Scientist: The target is an Acb2/Tad1 hairpin domain-containing protein from Microbacteriaceae, possibly just one domain of it.

Target sequence: MAQNNETRFLTAQDGGKPTEEQLEAQRKIRDAVAEAGWLLEDLVAPSREQSLALTKLEEALMWAGKAIFKP

The starting design is a 94-residue minibinder: SNIKRAIAAIVKTVKLLRDAGFPMQALSSVISAAVILVDASGMMTPELASRHEELERILAASEENPEDEGEYRKEYLKVLNETIDEIERILANN

The two are predicted to dock like this:
Amino acid sequence: MAQNNETRFLTAQDGGKPTEEQLEAQRKIRDAVAEAGWLLEDLVAPSREQSLALTKLEEALMWAGKAIFKP
Amino acid sequence: SNIKRAIAAIVKTVKLLRDAGFPMQALSSVISAAVILVDASGMMTPELASRHEELERILAASEENPEDEGEYRKEYLKVLNETIDEIERILANN
């Protein structure tokens, strides 16, 4: 049987290189979040609500293991 | 409208995360962004507010009971899909 079903851990923190599956998943997530973010910035007037929604999208990337806000 | 396009893109994003098996915290962050914009645009409904609160309740319960996470995830995903459906209904009607 195929052993390495996709795990919910999509990170290479412990010294492994990302797999091609992980890289593809990360690209898909980044693309979807970027599209939403660009639409928010272009189409929704600056406001506390716009900023908060953008922050929520950045938080989602952080949970996905690729958002780096502070070194 | 412009804000409806932004909300729709966020809904597409949460569906992608759901299908890729991402953790409930990521799903909650993205769906909350959509709910914030629905509310800011004057389109909030009691149904949407109730579904969003239920998602937060299930997430909190899952964090308190980690050995039952799989059961909580099933419940979470059911309510998430209902939340998505309500947002899409709101967009279609406004």
């Amino acid at each position: 049987m195929a052993q390495n079903n996709e795990t919910r851990f999509l990170t290479a923190q412990d010294g492994g290189k990302p797999t091609e599956e992980q890289l593809e998943a990360q690209r898909k997530i980044r693309d979807a979040v970027a599209e939403a973010g660009w639409l928010l910035e272009d189409l929704v007037a600056p406001s506390r609500e716009q900023s908060l929604a953008l922050t929520k999208l950045e938080e989602a990337l952080m949970w996905a293991g690729k958002a780096i806000f502070k070194p | 409208s412009n804000i409806k396009r932004a909300i729709a893109a966020i809904v597409k994003t949460v569906k992608l995360l759901r299908d890729a098996g991402f953790p409930m915290q990521a799903l909650s962050s993205v769906i909350s962004a959509a709910v914030i914009l629905v509310d800011a645009s004057g389109m909030m409904t009691p149904e949407l507010a109730s579904r969003h609160e239920e998602l937060e309740r299930i997430l909190a319960a899952s964090e308190e009971n980690p050995e039952d996470e799989g059961e909580y995830r099933k419940e979470y995903l059911k309510v998430l899909n209902e939340t998505i459906d309500e947002i899409e209904r709101i967009l279609a009607n406004n």

How does it sit on the target?

Colleague: Two binder helices lie against a mostly helical, hydrophobic surface. Helix 1 runs along target I29, A32, A36, L39 and L43, while helix 2 covers the stretch from target E49 to W63. In the loop between them, binder F22 touches target L10, I29 and A64. These structures and every statement about binding come from computation, not measurement.

Scientist: Call the best design at any point the template. What does A33L do to the starting one?

Colleague: Predicted affinity is far lower. Binder A33, in helix 2, fits against target A53 and L57, and with leucine the binder cannot be placed reliably. The space is probably too tight for the larger side chain, so alanine stays.

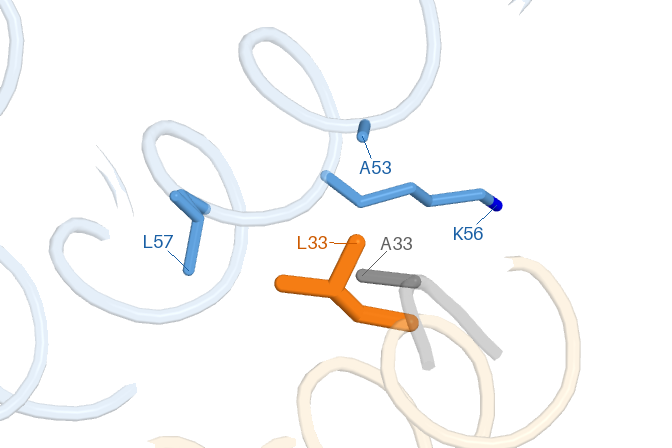
A33L beside target A53, K56 and L57, with the old side chain gray, the new one orange and target residues blue. Each close-up shows one of several predicted models, with close polar atoms joined by dashes; the description keeps to bonds found in a majority of the models.

Scientist: What about R5A, in helix 1?

Colleague: The modelled interface is about as good as before. Arginine rests on target L43, which alanine hardly reaches, while binder P23 and V30 pick up target A67 and L57, respectively. The long side chain seems dispensable, but the template is unchanged.

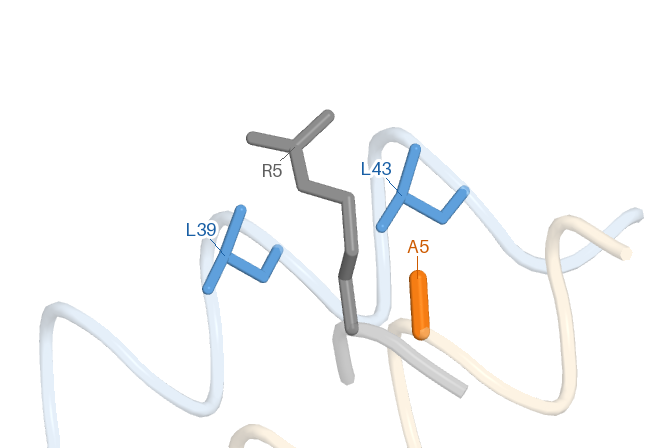
R5A with target L39 and L43.

Scientist: And V30I, in helix 2?

Colleague: Predicted affinity is essentially level. Valine only grazes target L57 and A60, whereas isoleucine settles against both. The added contact brings no evident benefit, and valine is kept.

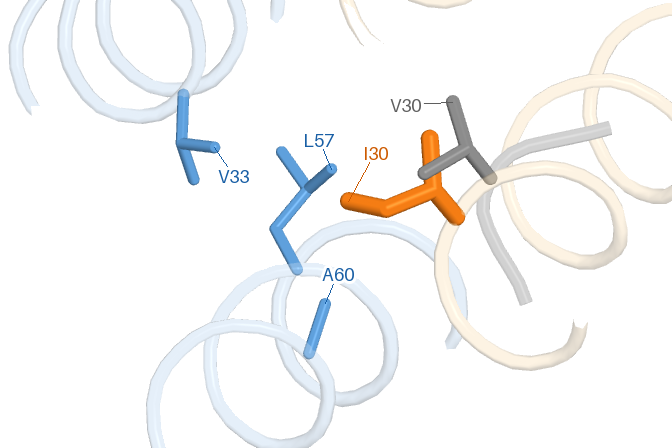
V30I with target V33, L57 and A60.

Scientist: How does N2I fare?

Colleague: This variant is expected to be a weaker binder and is set aside. Asparagine, at the start of helix 1, touches target L43. Isoleucine might seem a natural partner for leucine, but the variant has no dependable modelled position, so contacts cannot explain the loss.

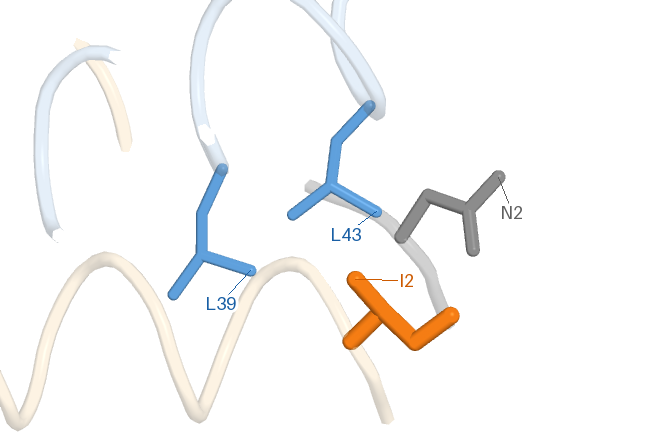
N2I with target L39 and L43.

Scientist: What happens with I36L?

Colleague: It is predicted to destabilize the complex, so isoleucine remains. From helix 2, binder I36 lies against target E49, L52 and K56. With leucine, the binder's placement becomes uncertain. The two side chains are the same size, which suggests that shape matters here.

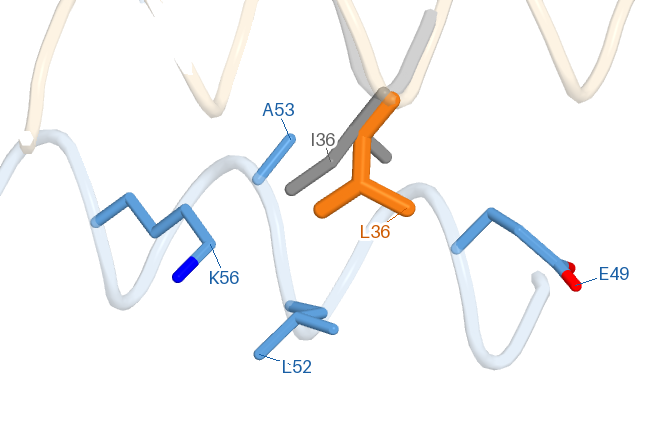
I36L with target E49, L52, A53 and K56.

Scientist: And A20M, toward the end of helix 1?

Colleague: The modelled interface improves greatly, and this variant becomes the template. Alanine makes no consistent contact, but methionine reaches target A25, K28 and I29. Binder P23 also gains target A67. The long, flexible side chain probably covers nonpolar surface that alanine leaves open, including the hydrocarbon part of the lysine.

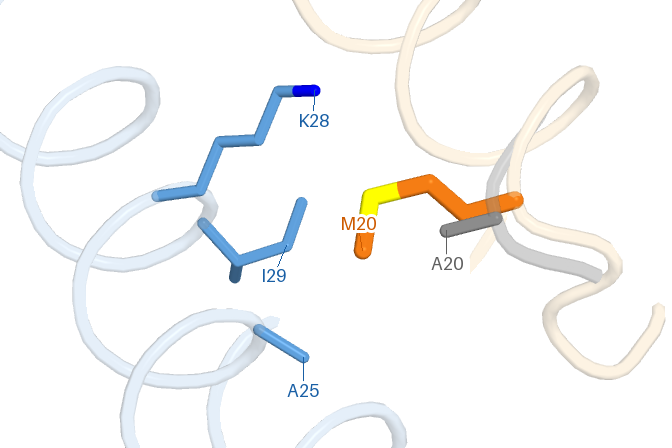
A20M with target A25, K28 and I29.

Scientist: What does S32E do in helix 2?

Colleague: Predicted affinity hardly moves, and serine stays. Glutamate keeps serine's contact with target K56 and adds a salt bridge to it, but binder I36 loses touch with that lysine. The gain and loss may cancel.

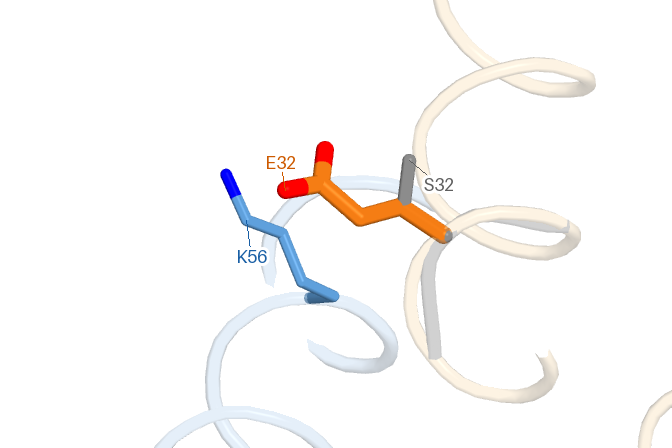
S32E with target K56.

Scientist: How about L37I, on the same helix?

Colleague: That variant is predicted to bind much more tightly, so L37I joins A20M in the template. Isoleucine retains leucine's contacts with target L40 and A53 and adds target V44. Binder A6 also gains contact with target L39 and L40. Branching closer to the backbone may fit this hydrophobic patch better and help seat helix 1.

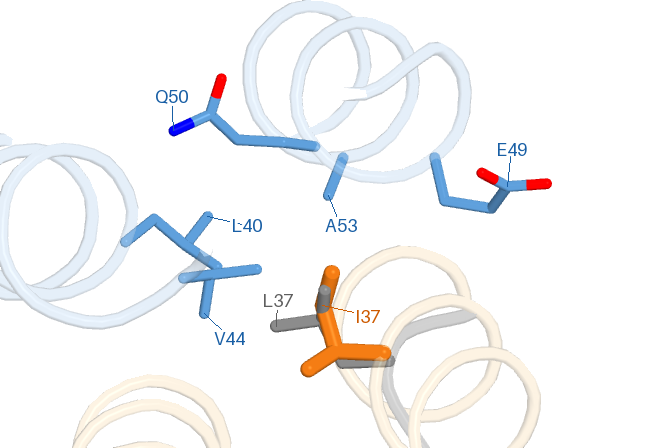
L37I with target L40, V44, E49, Q50 and A53.

Scientist: And S29A?

Colleague: It is predicted neither to stabilize nor to destabilize the complex. Either residue in this helix 2 position sits against target E59 and A60, so the hydroxyl appears to add little. The template keeps serine.

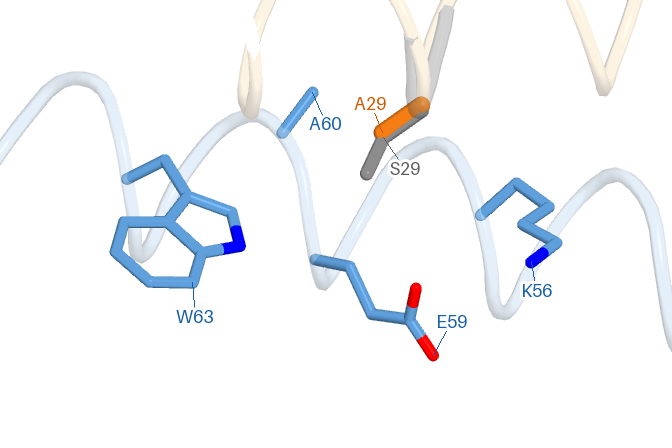
S29A with target K56, E59, A60 and W63.

Scientist: What comes of A26V, early in helix 2?

Colleague: The modelled interface deteriorates, and alanine is retained. Alanine just brushes target A60, W63 and A64, while valine presses on the latter two. However, binder L16 and M20 both lose target I29, and binder A6 loses target L39. The extra bulk may lever helix 1 away.

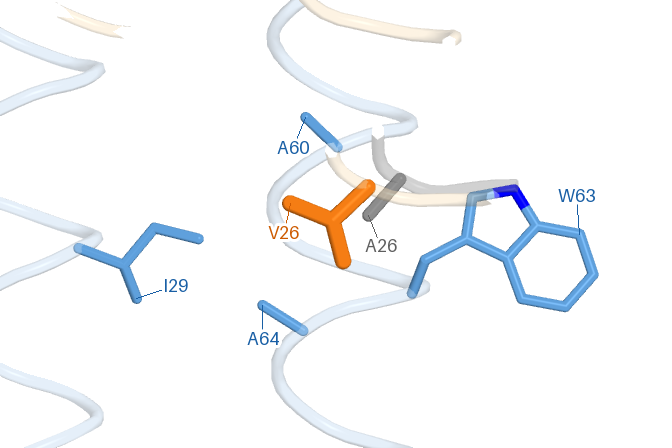
A26V with target I29, A60, W63 and A64.

Scientist: What about T13V, in the middle of helix 1?

Colleague: It is expected to be a comparable binder, so threonine stays. Both residues touch target A32 and V33, but valine cannot make threonine's hydrogen bond to the backbone of target A32. That bond seems to be worth little overall.

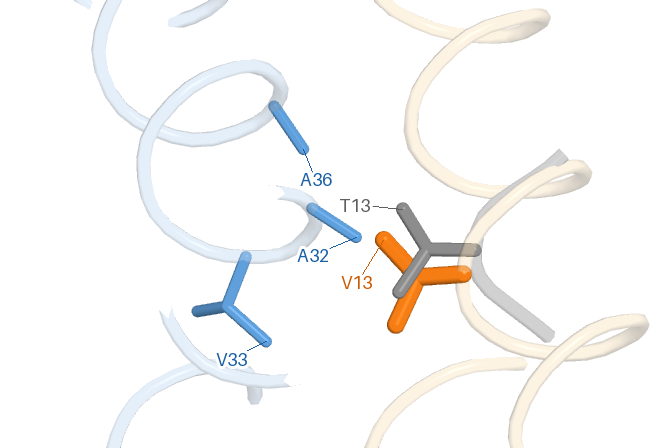
T13V with target A32, V33 and A36.

Scientist: And T13M at the same position?

Colleague: Predicted affinity is lower, and the substitution is dropped. Methionine keeps target A32 and V33 and extends to target L57, but the hydrogen bond goes, and binder M20 loses target K28 and I29. Since valine manages without the bond, the likelier cause is bulk disturbing the packing farther along the helix.

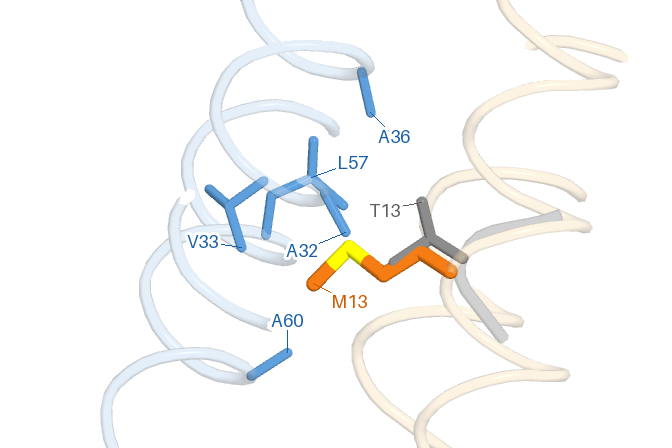
T13M with target A32, V33, A36, L57 and A60.

Scientist: How does S32Q compare with the template?

Colleague: It is predicted to bind about equally well and is not carried forward. Glutamine touches target K56, as serine does, while binder I36 again loses that contact. With or without a charge, a longer side chain shows no advantage here.

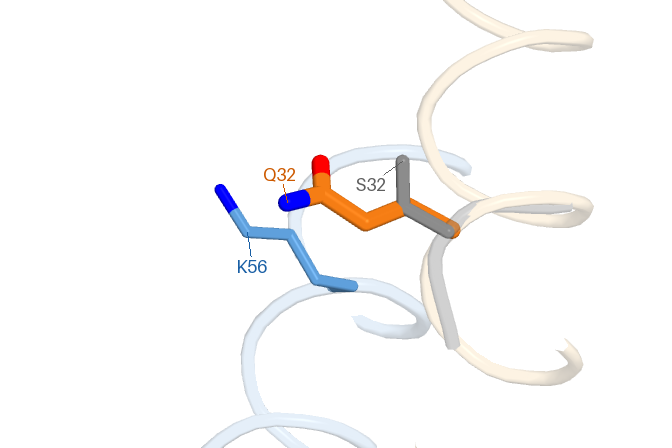
S32Q with target K56.

Scientist: What does I36Y do?

Colleague: The variant is predicted to bind more weakly. In the template, isoleucine contacts target E49, L52, A53 and K56, and tyrosine holds only L52 and K56. Together with the leucine result, this suggests a site suited to the shape of isoleucine, which stays.

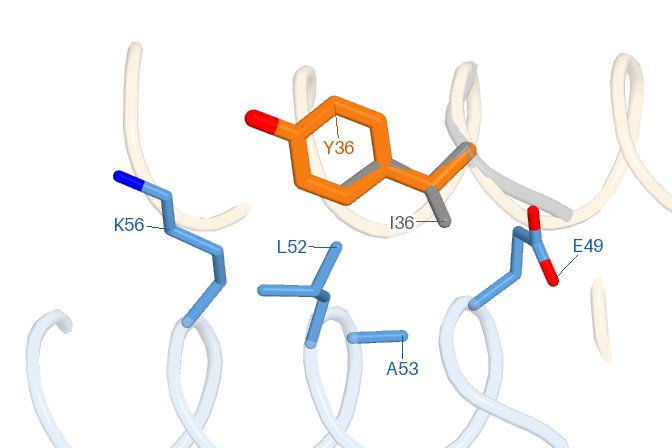
I36Y with target E49, L52, A53 and K56.

Scientist: And I37S?

Colleague: Serine is predicted to destabilize the complex. It loses isoleucine's contact with target V44 and scarcely meets target L40 and A53, probably leaving that hydrophobic patch underfilled. Binder I3 gains target V44 and binder A26 gains target W63, apparently without compensating. Isoleucine is kept.

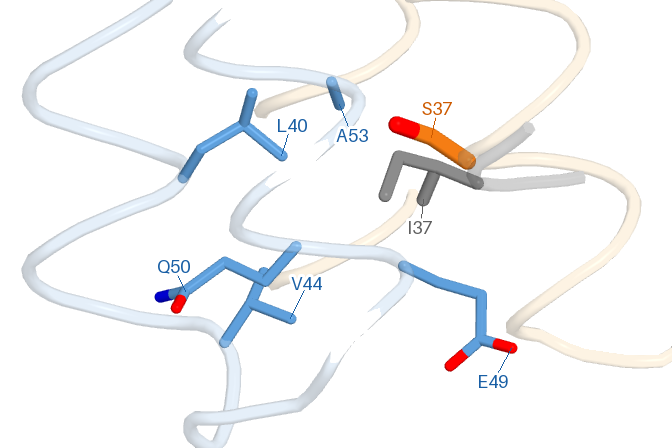
I37S with target L40, V44, E49, Q50 and A53.

Scientist: What about F22M, in the loop?

Colleague: This variant is expected to be a stronger binder and becomes the template. Phenylalanine touches target I29, A64, A67 and I68. Methionine keeps all but A67, and binder L16 loses target I29. The contacts alone do not explain the gain, though a flexible chain may fit more comfortably than a rigid ring.

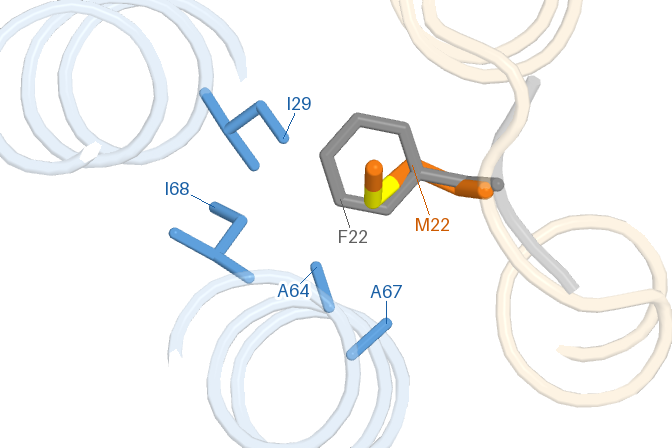
F22M with target I29, A64, A67 and I68.

Scientist: How does T13G fare?

Colleague: Predicted affinity is about the same, and the template keeps threonine. Glycine gives up both the hydrogen bond and the packing against target A32 and V33, leaving no lasting contact. This position seems to contribute little, although a long side chain can interfere.

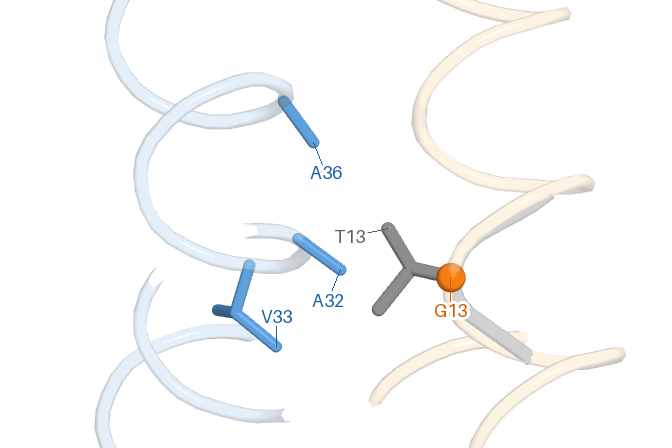
T13G with target A32, V33 and A36.

Scientist: Which design is best overall?

Colleague: The one carrying A20M+F22M+L37I. Its predicted affinity is far higher than that of the starting design, and its interface is modelled with confidence.

Its sequence is: SNIKRAIAAIVKTVKLLRDMGMPMQALSSVISAAVIIVDASGMMTPELASRHEELERILAASEENPEDEGEYRKEYLKVLNETIDEIERILANN

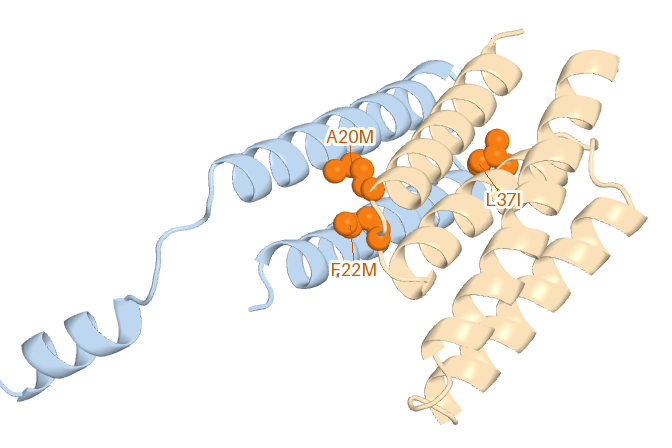
The whole final complex, with the target pale blue, the binder pale orange and the side chains of A20M+F22M+L37I as orange spheres.

Scientist: So what does this target want from a binder?

Colleague: The predictions favor closely fitted hydrophobic side chains at both ends of the interface. At one end, they favor methionine at binder position 20, reaching target A25 and I29, and at 22, against target I29, A64 and I68. At the other, they favor isoleucine at binder position 37, on target L40, V44 and A53, and at 36, on target E49, L52 and K56.

Between those ends, they favor keeping alanine at binder positions 26 and 33 and a small or modest side chain at 13, probably because space is limited. Asparagine is preferred to isoleucine at binder position 2, for unclear reasons. Binder positions 5, 29, 30 and 32 tolerate the substitutions tried, and neither the salt bridge to target K56 nor the hydrogen bond to target A32 brings a clear predicted benefit. The changes to avoid are added bulk at binder positions 13, 26 and 33, leucine or tyrosine at 36, and a small polar residue at 37.